The target is a DUF5615 domain-containing protein from Katanobacteria, and the sequence used may be just one domain of it. The binder is a 112-residue nanobody, numbered sequentially rather than by an antibody scheme.

Target sequence: MLKLLLDANISPETARFIRSLNINTKSLIEENLSGITDEEVVALAKKEKQVILTFDFDFGYIYQLKEQDKLGVVVLRIKDQTVESANSHLERFFNYIKQKKLNLSDTMAIIEEDKYRIHQKHK

Starting nanobody: EVQLVESGGGLVQAGGSLRLSCVASGINIGNNHMAWYRQPPGNERDWVATIYGTILLYADSVKGRFTVSRDNAKNTLYLQMNSLEPEDTATYYCWDRNNKIWGQGTLVTVSS

The site on the target includes a loop bearing Asn32, Leu33, Gly35, Ile36 and Thr37, and a helix running from Glu39 and Glu40 through Ala43 and Leu44 to Lys46 and Lys47. Glu31, Glu67 and Asp69 lie at its margins. All structures and outcomes here come from prediction, not measurement. Each mutant is compared with the parent, the best design up to that point.

## Mutant 1: CDR2 and CDR3

The binder takes methionine in place of Thr50 and glycine in place of both Tyr52 and Arg97. On the target, Thr50 hydrogen-bonds to Glu40, Tyr52 contacts Leu33 and the Glu31 backbone, and Arg97 bonds to the Gly35 backbone and forms a salt bridge with Glu40. Computed binding goes down sharply, and no reliable complex emerges. Removing several polar contacts at once is the likely cause, though no single swap can be blamed.

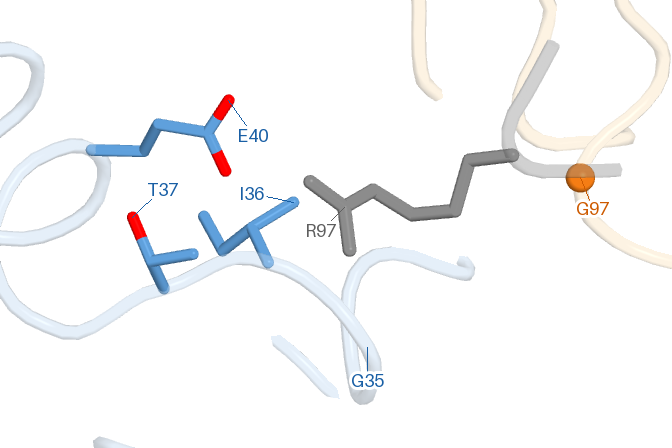
Glycine in place of Arg97 near target Gly35 and Glu40, with the old side chain gray, the new residue orange and the target blue. The close-ups each come from a single predicted structure, whose polar contacts are dashed; a bond that most other predictions lack is treated as absent in the text.

## Mutant 2: CDR2

Aspartate goes in place of the binder's Tyr52, which rests on target Leu33 and hydrogen-bonds to the Glu31 backbone. The swap is predicted to impair binding severely, leaving the pose uncertain. A short carboxylate probably covers leucine poorly, and this acidic stretch of the target may repel it.

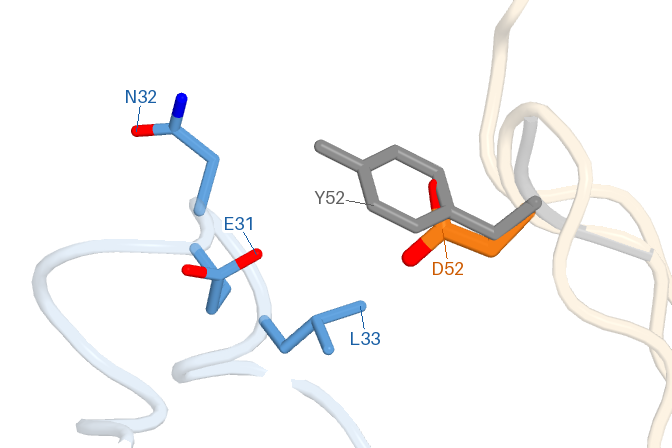
Aspartate in place of Tyr52, overlaid on the parent's pose near target Glu31 and Leu33.

## Mutant 3: CDR1

Serine goes in place of the binder's Gly30, which has no lasting contact with the target. Computed binding goes up, and this mutant becomes the parent. Ser30 makes no steady contact either, but the binder's Leu56 gains a backbone hydrogen bond to target Lys47. Serine is less flexible than glycine, so it may act indirectly through loop shape.

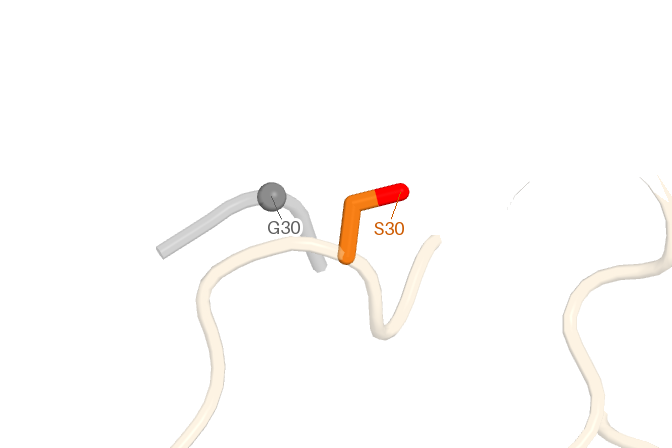
Serine in place of Gly30, with no target residue near enough to draw.

## Mutant 4: CDR2

The binder takes tryptophan in place of Ile55, which lies against target Leu33. By the model, this mutant is much less likely to bind. Trp55 reaches both Leu33 and Leu44, while the binder's Leu57 loses contact with target Ala43. The bulky ring may push CDR2 out of position on the helix.

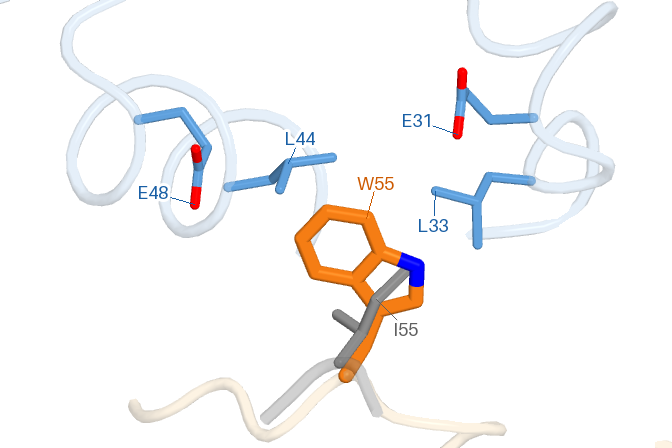
Tryptophan in place of Ile55, near target Leu33 and Leu44.

## Mutant 5: CDR2

Phenylalanine goes in place of the binder's Tyr58, which only grazes target Ala43. The swap is predicted to be harmless but brings no gain, so the parent stays. Phe58 makes the same faint contact, suggesting that the hydroxyl contributes little.

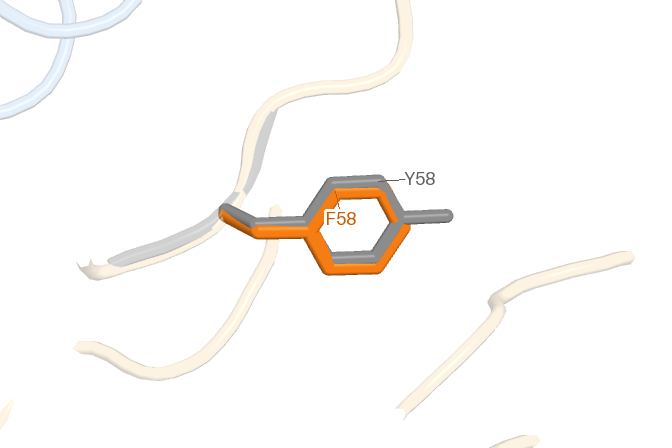
Phenylalanine in place of Tyr58, with no target residue within drawing range.

## Mutant 6: all three CDRs

The binder takes valine in place of Asn32, glutamate in place of Leu56 and histidine in place of Arg97. Its Asn32 has no stable contact, Leu56 makes the backbone bond to target Lys47, and Arg97 bonds to the target's Gly35 backbone. The combination is predicted to improve binding, and all three swaps are carried forward.

Glu56 and His97 preserve those bonds, and Val32 remains out of steady contact. Glutamate may suit the nearby lysine's charge, but the contacts neither explain the gain nor single out a swap.

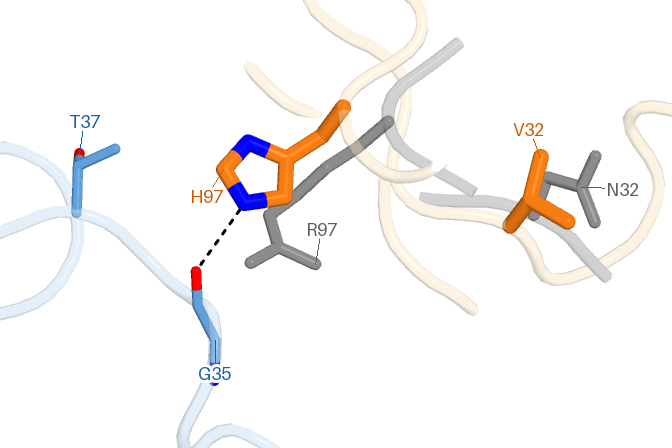
Histidine in place of Arg97 and valine in place of Asn32, with target Gly35 and Thr37.

## Mutant 7: CDR2

Threonine goes in place of the binder's Ile55, a contact for target Leu33. Computed binding goes down. Thr55 no longer holds any target residue, probably because it is too short and polar for this hydrophobic patch.

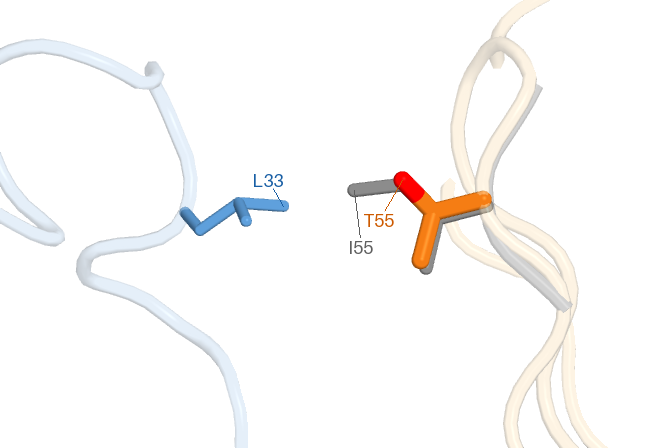
Threonine in place of Ile55, near target Leu33.

## Mutant 8: CDR1

The binder takes threonine in place of Asn28, which has no regular target contact, and isoleucine in place of His33, which touches target Ile36 and hydrogen-bonds to Glu40. The pair is predicted to be helpful, making this the new parent.

Thr28 remains out of steady contact, while Ile33 packs against target Leu33 and Ile36. The binder's Trp47 and His97 pick up hydrogen bonds to Glu40, and its Tyr52 trades a bond to the backbone of target Asn32 for packing against that residue. Isoleucine plausibly fits the hydrophobic loop while other donors satisfy Glu40, although the two swaps are not tested separately.

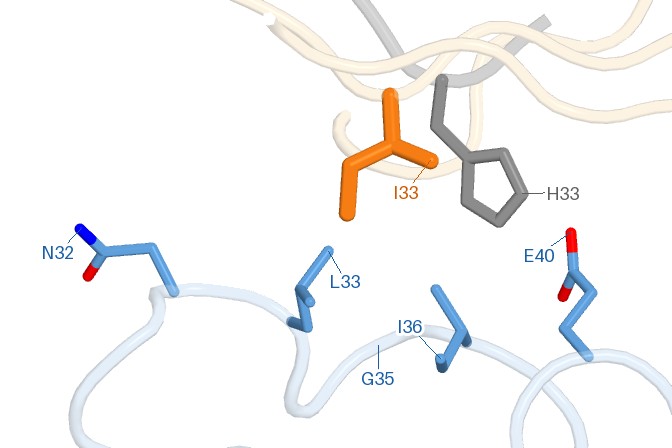
Isoleucine in place of His33, near target Leu33, Ile36 and Glu40.

## Mutant 9: CDR2

Methionine goes in place of the binder's Ile55, which now only brushes target Leu33 and Leu44. Computed binding holds level, and isoleucine is retained. Met55 packs more fully against both leucines. Taken with tryptophan and threonine, this suggests the position suits a medium-sized hydrophobic side chain.

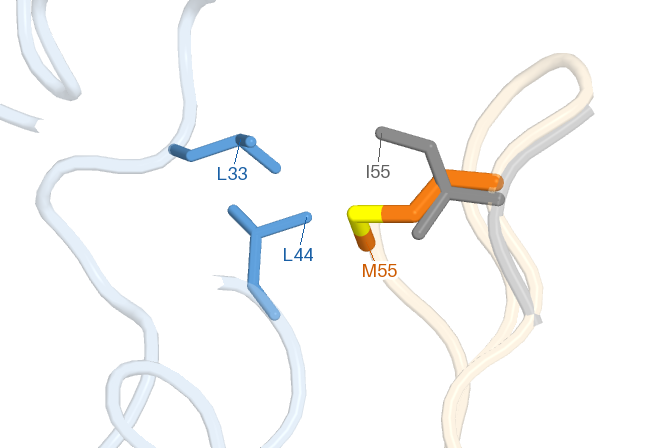
Methionine in place of Ile55, near target Leu33 and Leu44.

## Mutant 10: CDR2

The binder takes histidine in place of Thr50, which packs against and hydrogen-bonds to target Glu40, and asparagine in place of Tyr58, which skims target Ala43. The swaps are predicted to be very harmful, and the model finds no dependable pose. Histidine may crowd Glu40, though losing the ring at position 58 could also matter.

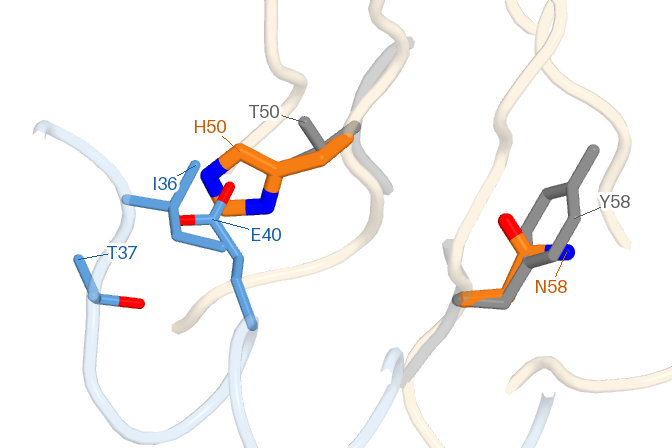
Histidine in place of Thr50 and asparagine in place of Tyr58, overlaid on the parent's pose near target Ile36 and Glu40.

## Mutant 11: CDR2

Tyrosine goes in place of the binder's Thr50, a partner of target Glu40, and histidine in place of Tyr52, which lies on target Asn32 and Leu33. Computed binding goes down steeply, with no convincing complex. A large ring may not fit where threonine meets Glu40, but the accompanying swap leaves this uncertain.

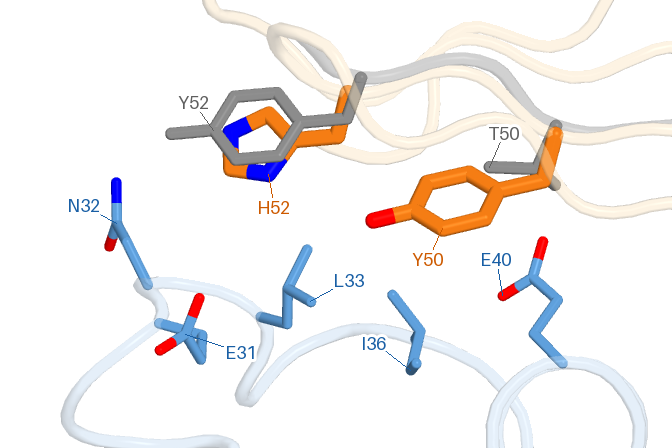
Tyrosine in place of Thr50 and histidine in place of Tyr52, near target Leu33 and Glu40.

## Mutant 12: CDR1 and CDR2

The binder takes leucine in place of Ile33, which contacts target Leu33 and Ile36, and proline in place of Thr50, which bonds to target Glu40. The model rates this mutant far less likely to bind and cannot place it reliably. Proline lacks the hydroxyl and may distort the strand, while leucine's different branching could also disturb packing.

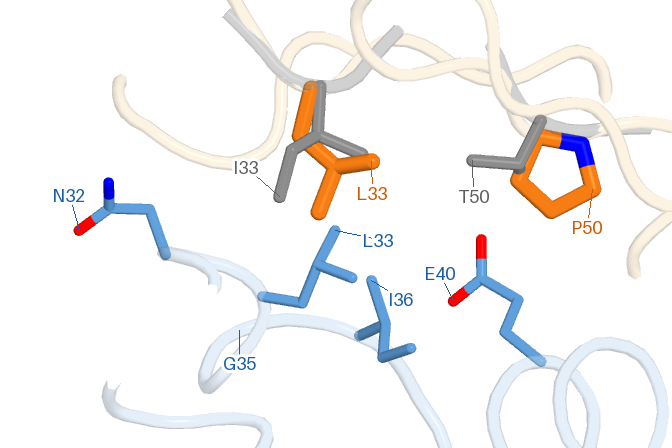
Leucine in place of Ile33 and proline in place of Thr50, overlaid on the parent's pose near target Ile36 and Glu40.

## Mutant 13: CDR3

Phenylalanine goes in place of the binder's His97, which sits against target Glu40 and hydrogen-bonds to it. This single swap is predicted to impair binding greatly, and the pose becomes unreliable. Histidine and arginine can both donate hydrogen bonds here. Phenylalanine cannot, and probably leaves an ill-suited nonpolar ring beside the carboxylate.

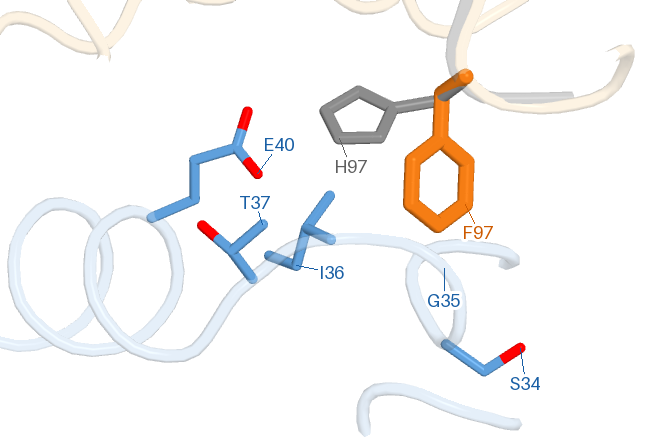
Phenylalanine in place of His97, overlaid on the parent's pose near target Gly35 and Glu40.

## Mutant 14: CDR2

The binder takes arginine in place of both Glu56 and Leu57, and phenylalanine in place of Tyr58. On the target, Glu56 makes the backbone bond to Lys47, Leu57 covers Glu40, Ala43 and Leu44, and Tyr58 grazes Ala43. Computed binding goes far down, and no clear pose remains. Since Phe58 alone is neutral in mutant 5, suspicion falls on the arginines, which bring positive charge toward Lys47 and onto a largely nonpolar patch.

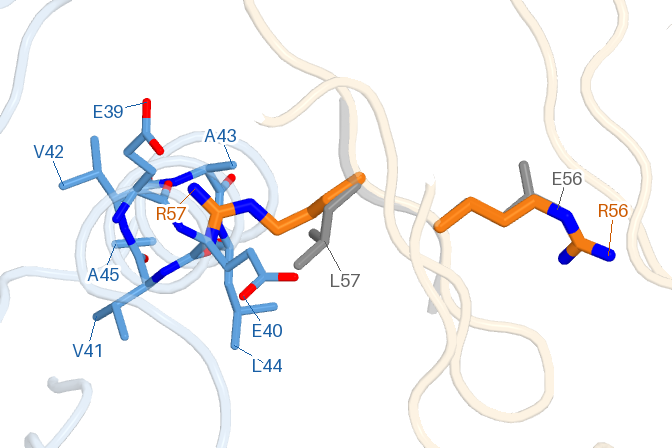
Arginine in place of Glu56 and Leu57, overlaid on the parent's pose near target Glu40, Ala43 and Leu44.

## Mutant 15: CDR2

The binder takes phenylalanine in place of Tyr52, isoleucine in place of Leu57 and phenylalanine in place of Tyr58. Tyr52 meets target Asn32 and Leu33, Leu57 meets Glu40, Ala43 and Leu44, and Tyr58 lightly touches Ala43. The set is predicted to be harmless, and the parent stands. All those contacts persist, suggesting that shape matters more here than either hydroxyl.

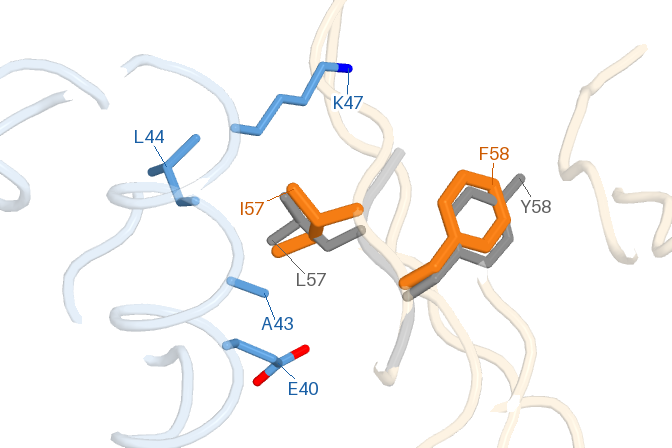
Isoleucine in place of Leu57 and phenylalanine in place of Tyr58, with target Glu40, Ala43 and Leu44.

## Mutant 16: CDR1 and CDR2

Valine goes in place of the binder's Ile33, which contacts target Leu33 and Ile36, and arginine in place of Tyr52, which contacts target Asn32 and Leu33. By the model, the mutant is less likely to bind. Val33 only brushes those three residues, and Arg52 retains just Leu33. Thinner packing over the loop may account for the decline.

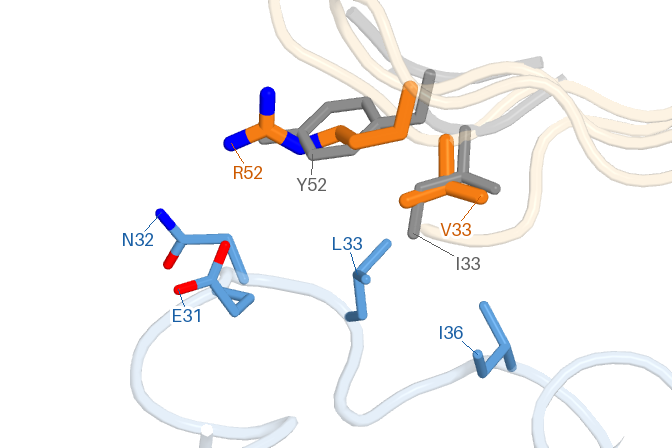
Valine in place of Ile33 and arginine in place of Tyr52, near target Asn32, Leu33 and Ile36.

## Mutant 17: CDR1 and CDR2

The binder takes leucine in place of Ile33, histidine in place of Tyr52 and threonine in place of Glu56. Ile33 touches target Leu33 and Ile36, Tyr52 touches target Asn32 and Leu33, and Glu56 makes the backbone bond to Lys47. Together the swaps are predicted to be strongly harmful.

The new leucine contacts only Ile36, and the binder's His97 stops packing against Glu40. His52 keeps target Leu33 and bonds to the Asn32 backbone, while Thr56 preserves the Lys47 bond. Poorer packing or the lost negative charge may contribute.

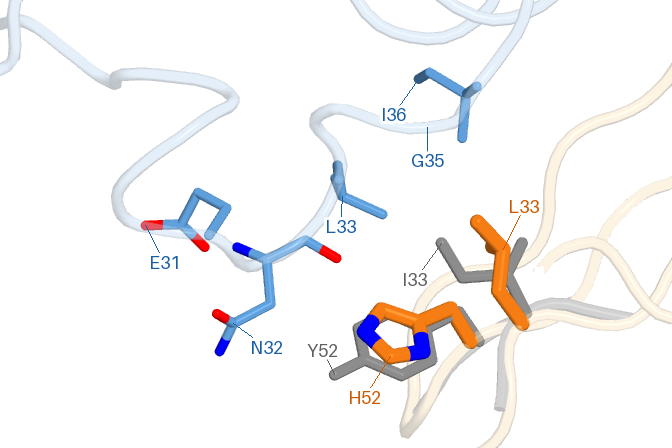
Leucine in place of Ile33 and histidine in place of Tyr52, near target Asn32, Leu33 and Ile36.

## Mutant 18: CDR2

Phenylalanine goes in place of the binder's Leu57, which covers target Glu40, Ala43 and Leu44, and methionine in place of Tyr58, at the edge of Ala43. Computed binding goes down heavily, without a trustworthy pose. The ring may be too large for a space that accepts leucine or isoleucine, though Met58 could share the blame.

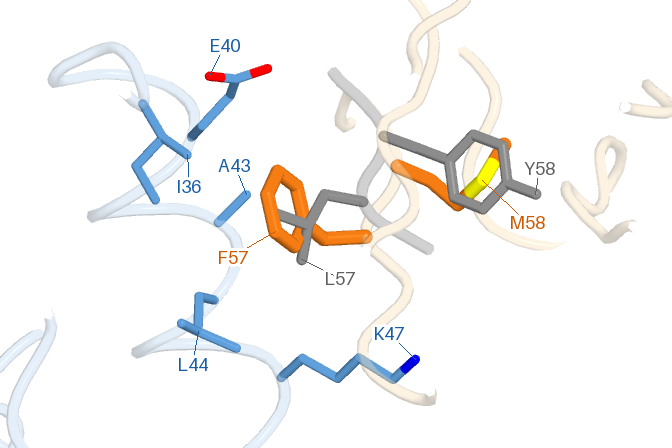
Phenylalanine in place of Leu57 and methionine in place of Tyr58, with target Glu40, Ala43 and Leu44.

## Mutant 19: CDR1 and CDR2

The binder takes asparagine in place of Val32, valine in place of Ile33 and histidine in place of Tyr52. Val32 has no steady contact, Ile33 meets target Leu33 and Ile36, and Tyr52 meets target Asn32 and Leu33. Computed binding is essentially unchanged, so the parent remains.

The restored asparagine makes no lasting contact. Val33 and His52 both pack against target Leu33, and His52 bonds to the Glu31 backbone. Histidine is thus tolerated in this setting, which hints that the other swaps drive the losses in mutants 11 and 17.

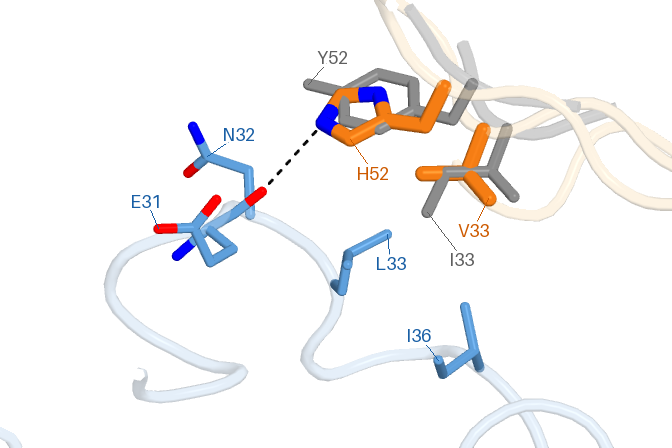
Valine in place of Ile33 and histidine in place of Tyr52, near target Glu31, Leu33 and Ile36.

## The final design

The best design is mutant 8, carrying Thr28, Ser30, Val32, Ile33, Glu56 and His97. Its interface is confidently modelled, and its predicted binding is far better than that of the starting nanobody.

Final sequence: EVQLVESGGGLVQAGGSLRLSCVASGITISNVIMAWYRQPPGNERDWVATIYGTIELYADSVKGRFTVSRDNAKNTLYLQMNSLEPEDTATYYCWDHNNKIWGQGTLVTVSS

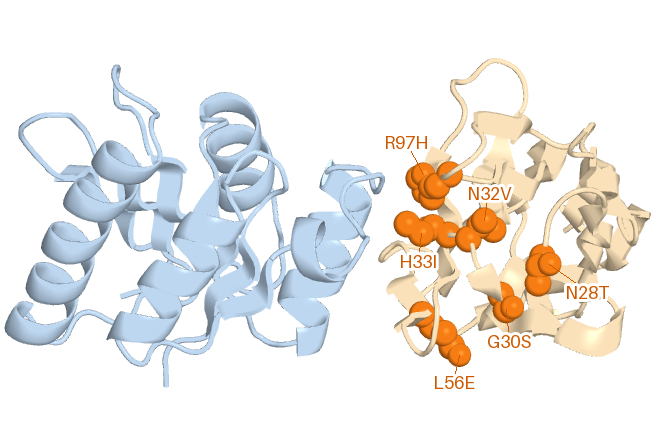
The final complex, with the target pale blue, the binder pale orange and side chains that differ from the start as orange spheres.

## What the target wants

The predictions favor hydrogen-bond donors around target Glu40, supplied by the binder's Trp47, Thr50 and His97. Every mutant replacing Thr50 fares much worse, although each carries other swaps.

They also favor well-fitted packing: isoleucine at binder position 33 against target Leu33 and Ile36, a ring at 52 over Leu33, isoleucine or methionine at 55, and leucine or isoleucine at 57 against Ala43 and Leu44. Position 56 reaches target Lys47 through a backbone bond, and glutamate is compatible with it. The framework's Asp60 forms a salt bridge with target Lys46, though it lies near the like charges of Glu67 and Asp69, as the binder's Lys63 does near Lys46. These framework residues are untested.

The clearest swaps to avoid, by the model, are aspartate at 52, tryptophan or threonine at 55, and phenylalanine at 97. With less certainty, the predictions also disfavor leucine at 33, bulky residues or proline at 50, and arginine or phenylalanine at 57.